# Replacements in a nanobody against an NADPH-dependent FMN reductase-like protein

The target was an NADPH-dependent FMN reductase-like domain-containing protein from Pseudomonadota.

Target sequence: MSSFKIAVIVGSTRRESINRKFAEALAKLGGDKMTFTFPRIDDLPLYNQDDEGNLAPSVVRFKSEIAAADGLLFVTPEHSRSIPAALKNAIDWGARPWGKNSWTGKIAAVTGTSGGVISTALAQQHLRQILGAQGVTLTGGEAYILFKPDLIDAQGNFTSDDTKKFLKGFLDQLAGLVGKHKN

Starting nanobody, numbered sequentially along the chain: DVQLVESGGGLVQPGGSLRLSCAASGFTFSDYEMGWFRQAPGKEREFIGAISSSGGRTWYAYSEKGRFTISRDNSKNTLYLQMNSLRPEDTAVYYCAAERVPLGTTEHEAYWGQGTLVTVSS

Modelled complex:
């Protein structure tokens, strides 16, 4: 039985983020096949090409965490019908300096949640385009999750059996693709 | 005239322990998050762990969980790395680093040390 190391990139930096709560619940649900880490993005400086010659420690840390991961899980809110600025900034740093792109060749899955019926679908479509350009291989399928108050209980577990089954399948697709890529 | 000076590196046998120090000067040490990094020959510099400015929180690379302990003494302007159960693959140059973003600004202040060599071999 393999346990794959998955870096979870949460696009919200807010302390009380529903996408953070959602990501943590996913990590618990997928814990039988995967071990999860949560690289910070709130400490990254704003990307500037002039700073590529002397990377900040936070940038080196972030790129090191991505490099160590067997696969990635992006969990994004939707800001202005796209991904949040902080997430785009993290992706930009991961892609630089030239010749040191940390994303290229990684396997990833993309999801997110919001209180509205769009359920971050527009952000996710933008993110798929962005990651595709960085040489990331994405799992098939889509996971647009409406965040209702009872989606996740006080212990951080999904409350609905149908939701658990769907999301476990989504996580199993990630683990499966990561396993095929490593071999 | 900011300086971060690592010390305590050297030759150690597999299974051994070593304590690294990073002496800081030229800035207000207690305002900065501090981190340890390492770079083995032919590899990228990798993250080991970090500690908040007060020392109240620590973060570790997953692979280093349980073997390494980061601490700081703000009264001595010194950062520490306690390394236990050392393996040949821990052989690297070890760097300390300091970083902060002042509140209400996009200004970013970061500094790197020069490194200290740790060799783990029989």

All structures and effects on binding were computed rather than measured, and are best read as plausible estimates.

## Trial 1: E33R

The starting design served as the first template. Its Glu33, in CDR1, formed a salt bridge with target Arg40 and lay near target Asp43. Modeling suggested that replacement with arginine greatly loosened binding. The variant could not be placed reliably, perhaps because a long cation was unwelcome beside Arg40.

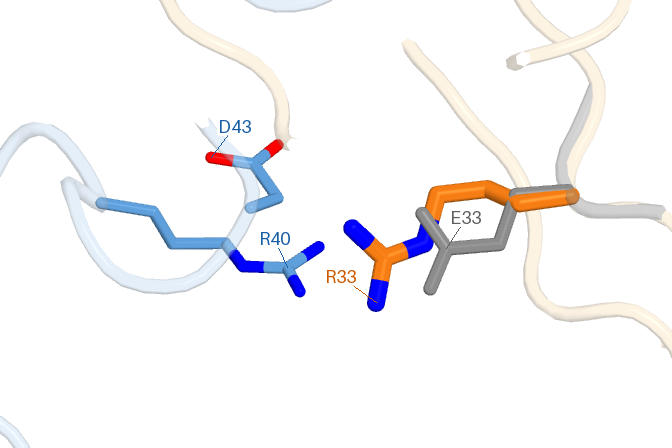
E33R overlaid on the template pose, with the old side chain gray, the new one orange, and target Arg40 and Asp43 blue. Dashes in these pictures mark polar contacts in a single prediction; the description keeps to bonds found in a majority of the models.

## Trial 2: E33K

Lysine replaced the same glutamate opposite target Arg40. With E33K installed, the nanobody was predicted to be a far inferior binder. Its position was uncertain, but charge repulsion was again a plausible cause.

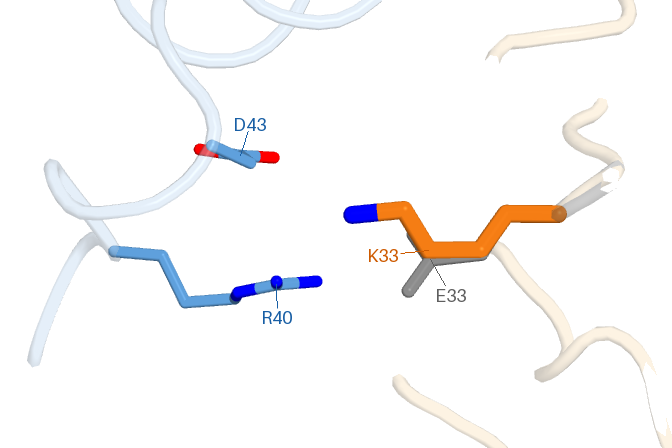
E33K overlaid on the template pose, beside target Arg40 and Asp43.

## Trial 3: V101K

Val101 in CDR3, which had no consistent target contact, became lysine. Predicted binding went up, and V101K entered the template. Lys101 only grazed target Leu44, so direct contact explained little. Its positive charge may have complemented the target's nearby Asp42 and Asp43.

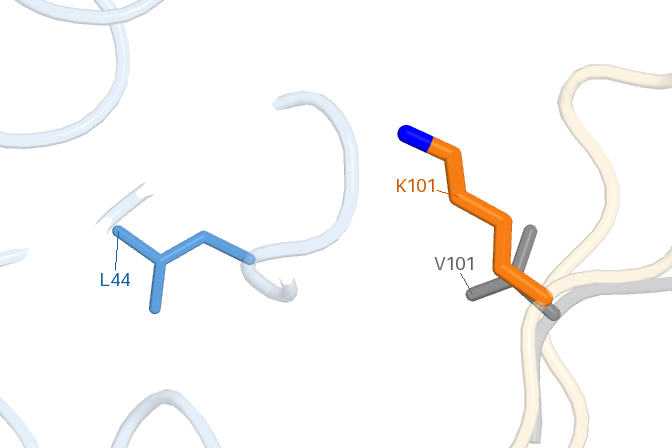
V101K with target Leu44.

## Trial 4: A97E/K101P/H108T

In CDR3, Ala97 rested on target Pro57, Lys101 brushed target Leu44, and His108 lay against target Pro45. Replacing all three sent computed affinity sharply down, and no dependable pose emerged. A carboxylate against the proline ring or a stiffened loop could have been responsible, but the effects were not separable.

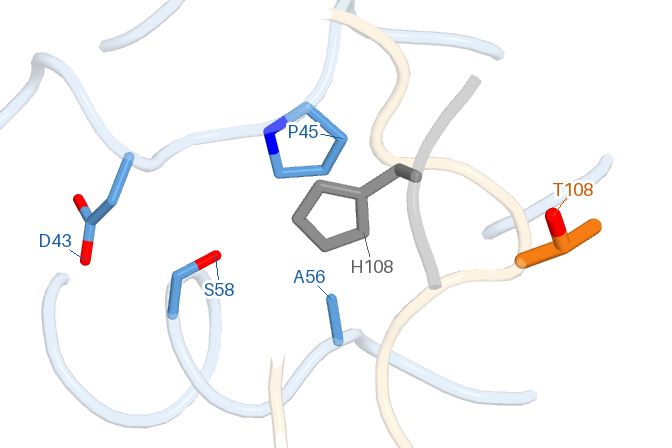
H108T overlaid on the template pose, with target Asp43, Pro45, Ala56 and Ser58.

## Trial 5: E33H

Histidine replaced Glu33, the binder's partner for target Arg40. Computationally, the variant bound much less favorably than the template. Its contacts were unresolved; the ring presumably added bulk near Arg40 without offering a complementary charge.

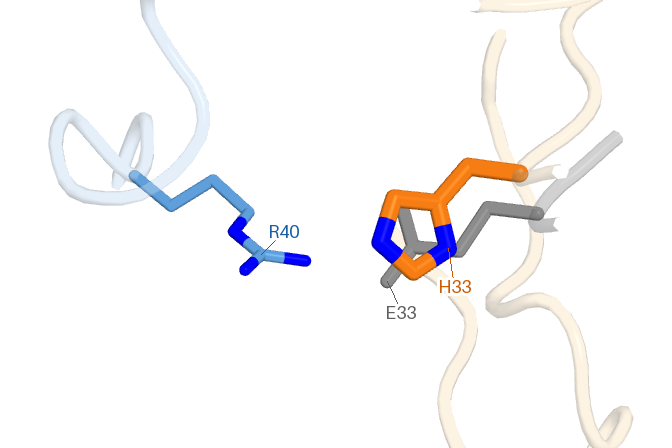
E33H with target Arg40.

## Trial 6: A98F/E99D/K101S

Binder Glu99 packed against target Pro57 and Ser58 and hydrogen-bonded to the serine's backbone and side chain. Binder Ala98 and Lys101 lightly touched target Pro57 and Leu44, respectively. The complex bearing these replacements was predicted to be far looser, and its geometry was unsettled. Aspartate may have been too short to reach Ser58, although the bulky phenylalanine or the loss of lysine could also have mattered.

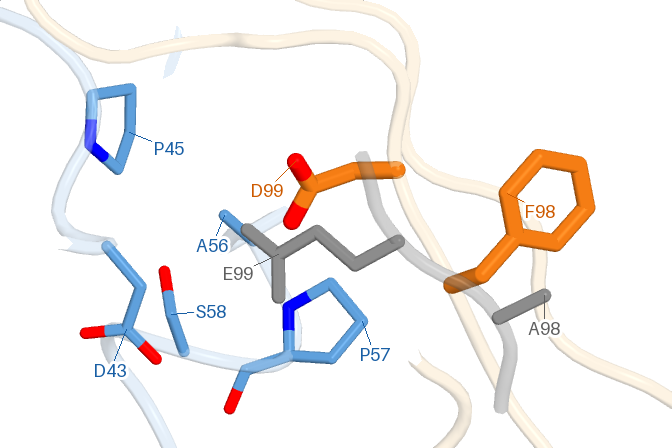
E99D and A98F near target Pro57 and Ser58.

## Trial 7: E33Y/S52D/H108S

Binder Glu33 paired with target Arg40 and binder His108 met target Pro45, while Ser52 in CDR2 had no regular partner. The model suggested that this combination loosened binding severely. It gave no trustworthy arrangement, so crowding by Tyr33 remained only one possible cause.

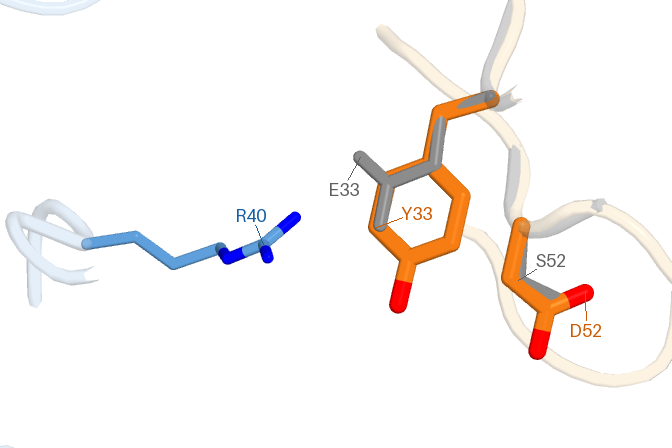
E33Y and S52D overlaid on the template pose, with target Arg40.

## Trial 8: E33K

Lysine again replaced the glutamate facing target Arg40, now in a template containing Lys101. The result was expected to be a much poorer binder. The nanobody shifted on the target, and Lys33 found no lasting contact, consistent with a cation being disfavored near Arg40.

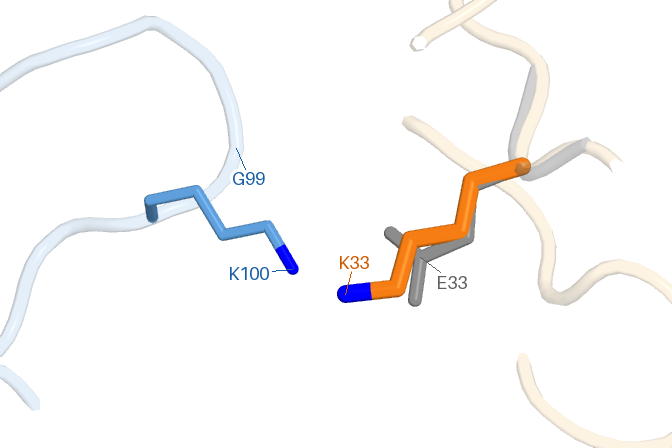
E33K with the template overlaid on the variant's pose, showing target Gly99 and Lys100.

## Trial 9: A97V

Binder Ala97, whose methyl group sat against target Pro57, became valine. Predicted binding fell steeply, and the nanobody had no well-defined placement. Since both residues are nonpolar, the likely problem was size, with too little room for a branched side chain.

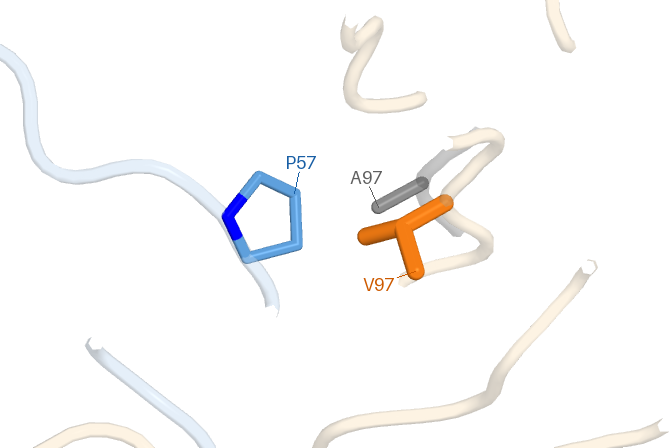
A97V with target Pro57.

## Trial 10: E107R

Glu107 in CDR3, which made no persistent target contact, became arginine. Computed affinity rose, and E107R joined V101K in the template. Arg107 also lacked a steady partner, but binder Lys101 gained a hydrogen bond to the backbone of target Asp42. The charge reversal may have suited an acidic stretch of the target that included Asp50 and Asp51.

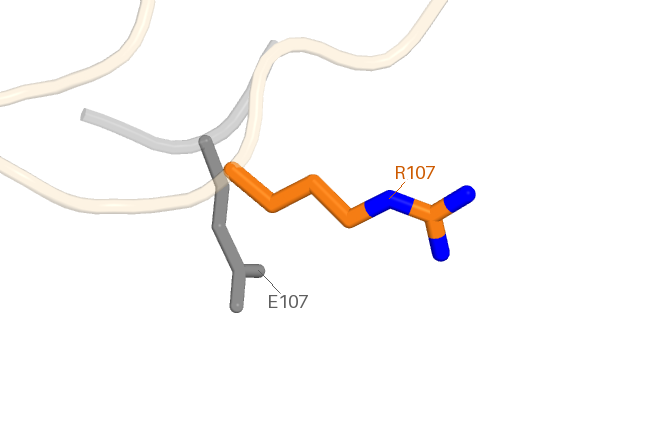
E107R, with no target residue close enough to be drawn.

## Trial 11: E33Y/H108S/A110S

Binder Glu33, His108 and Ala110 contacted target Arg40, Pro45 and Pro57, respectively. Computationally, the variant with tyrosine in CDR1 and both serines in CDR3 compared very unfavorably with the template. No reliable contacts could be assigned. As in trial 7, a large residue at position 33 was a suspect, though this trial alone could not establish that.

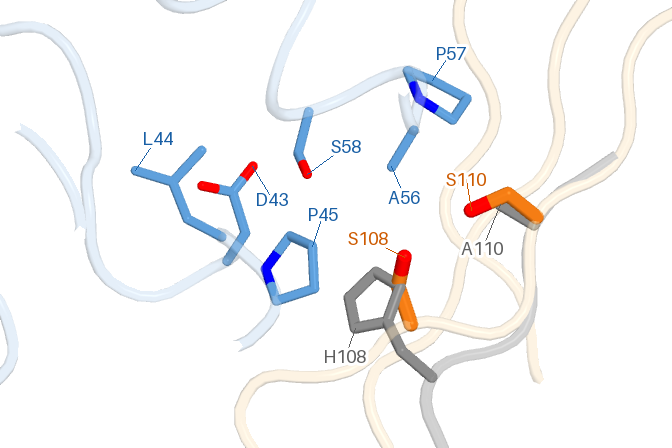
H108S and A110S overlaid on the template pose, near target Pro45 and Pro57.

## Trial 12: E33A/S52D/H108Y

These replacements altered binder Glu33 opposite target Arg40, binder His108 on target Pro45, and the binder's unengaged Ser52. The resulting complex was modeled as far looser. Tyr108 packed against target Pro45, Asp51 and Ala56 and hydrogen-bonded to the target backbone at Asn54 and Ala56. However, Ala33 and Asp52 had no stable partners, and binder Lys101 lost its bond to target Asp42. The tyrosine's added contacts apparently did not offset the costs of the combination.

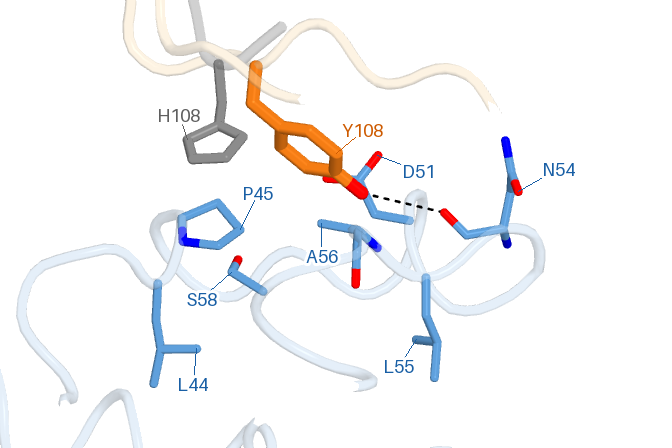
H108Y among target Pro45, Asp51, Asn54 and Ala56.

## Trial 13: E33D/R57K/E99Q

Binder Glu33 bridged to target Arg40, binder Glu99 engaged target Pro57 and Ser58, and Arg57 in CDR2 had no consistent contact. The modeled complex suggested essentially unchanged binding, and the template was retained.

Gln99 kept the Pro57 packing and Ser58 hydrogen bonds and also bonded to the backbone of target Asp43. Asp33 made no salt bridge, and binder Lys101 lost its bond to target Asp42. Gains and losses may have balanced, and reach and hydrogen bonding seemed more important than charge at position 99.

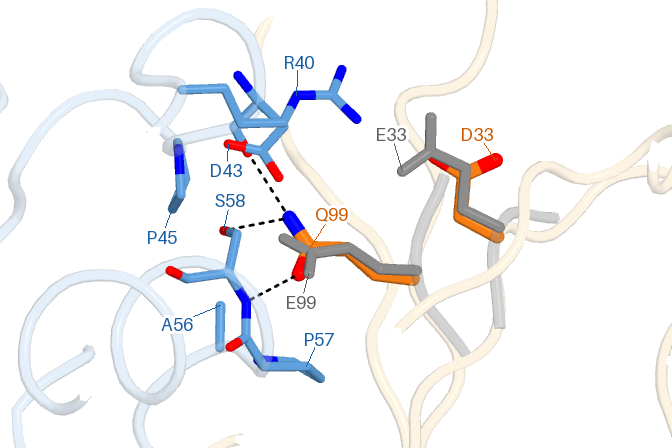
E99Q and E33D with target Arg40, Asp43, Pro57 and Ser58.

## Trial 14: E99D/A110S/Y111D

In CDR3, Glu99 bonded to target Ser58 and, like Ala110, lay against target Pro57, which binder Tyr111 only skimmed. With these replacements installed, the nanobody was predicted to be far inferior. No credible pose was obtained. Shortening residue 99 was again a possible cause, as was exchanging the aromatic ring at 111 for another negative charge.

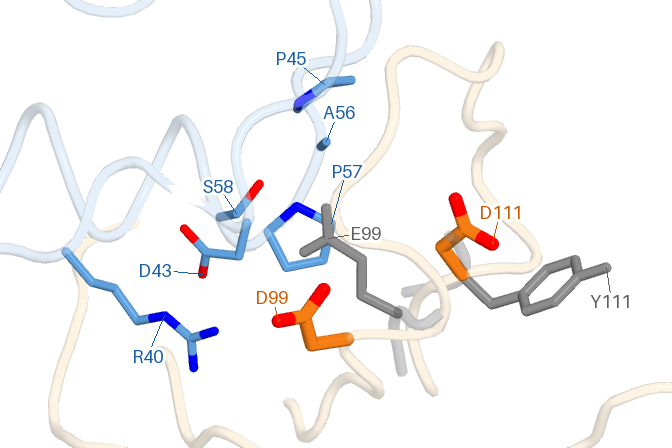
E99D and Y111D with target Asp43, Pro57 and Ser58.

## Trial 15: H108Y

Binder His108, resting on target Pro45, became tyrosine with no accompanying replacement. Predicted binding dropped greatly. Tyr108 still met Pro45, but binder Glu99 no longer packed against target Ser58. The larger ring may have disturbed the seating of CDR3, which could also have contributed to the result of trial 12.

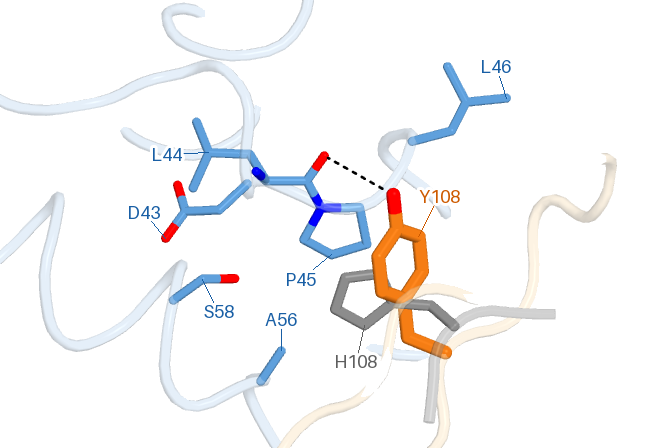
H108Y with target Pro45, Leu46, Ala56 and Ser58.

## Trial 16: E33G/H108S/A110S

Glycine replaced binder Glu33 opposite target Arg40, and serines replaced binder His108 and Ala110 on target Pro45 and Pro57. Computed affinity increased, and all three entered the template.

Gly33 made no steady contact, while the serines preserved the proline packing. Binder Lys101 gained a hydrogen bond to the backbone of target Leu44, and binder Thr106 formed a backbone-to-backbone hydrogen bond with target Leu46. Reduced bulk may have let CDR3 settle along this target loop. The variant differed from that of trial 11 only at position 33, so glycine was strongly preferred to tyrosine there, although the gain over the template belonged to the combination.

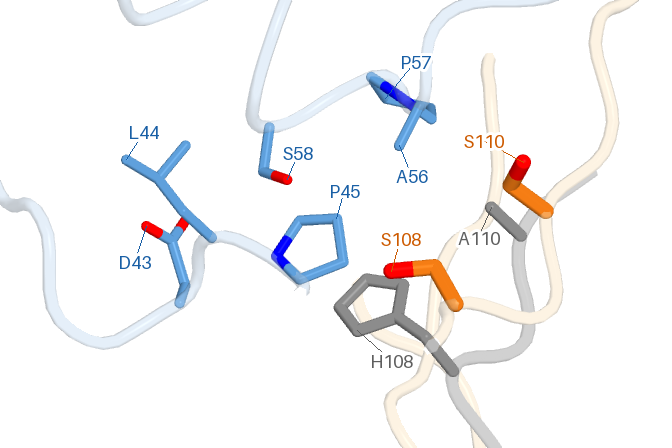
H108S and A110S with target Leu44, Pro45 and Pro57.

## Trial 17: W59Y

Trp59 in CDR2, which lay against target Arg40, became tyrosine. Computationally, the variant bound comparably to the template, and tryptophan was kept. Tyr59 made only glancing contact with target Arg40 and Arg61, suggesting that the larger ring's packing contributed little extra.

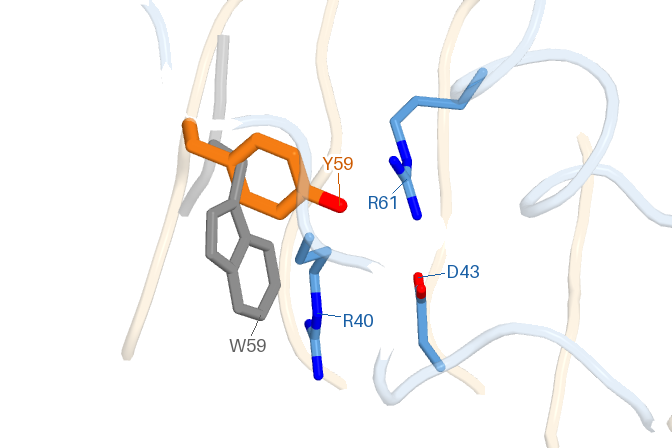
W59Y with target Arg40, Asp43 and Arg61.

## The design carrying E33G/V101K/E107R/H108S/A110S

The best design was that of trial 16. Its interface was modeled with confidence, and it was predicted to bind far better than the starting nanobody.

Final sequence: DVQLVESGGGLVQPGGSLRLSCAASGFTFSDYGMGWFRQAPGKEREFIGAISSSGGRTWYAYSEKGRFTISRDNSKNTLYLQMNSLRPEDTAVYYCAAERKPLGTTRSESYWGQGTLVTVSS

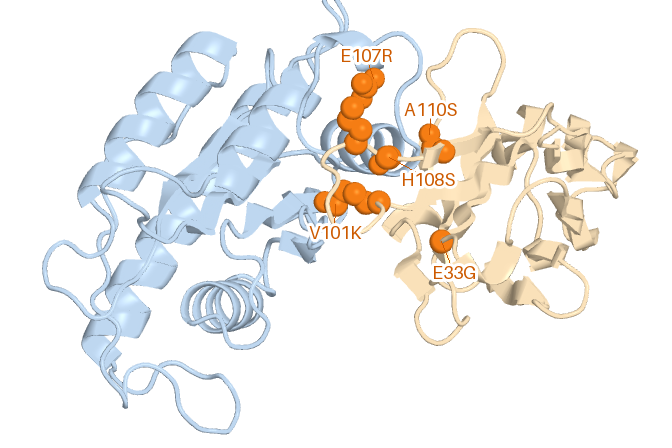
The final complex, with the target pale blue, the binder pale orange, and side chains that differ from the start as orange spheres.

## What the predictions favored

The predictions favored a binder that covered target Pro57, Val60 and Arg61 with the framework aromatics Phe37, Phe47 and Trp112. Binder Glu44 added a salt bridge to target Lys100, binder Arg45 lay against target Val60, and binder Tyr62 rested on target Thr35 and Thr37. These positions were never varied, so their importance was inferred from contacts alone.

In CDR3, the preferred residues were a small alanine at 97 against target Pro57 and a polar side chain at 99 long enough to reach target Ser58, either glutamate or, in one combination, glutamine. Serines at 108 and 110 suited the target's prolines when accompanied by glycine at 33, an arrangement in which binder Lys101 and Thr106 bonded to the target backbone. Positive residues were favored at 101 and 107, and in the final model Arg107 formed a salt bridge with target Asp51.

The predictions disfavored bulky or positive residues at binder position 33, valine at 97 and tyrosine at 108. Aspartate at 99 was also suspect, though it was tested only in combinations. The salt bridge to target Arg40 appeared dispensable: the favored design gave it up, and paired small side chains at close-fitting positions with positive charge toward the target's acidic stretch.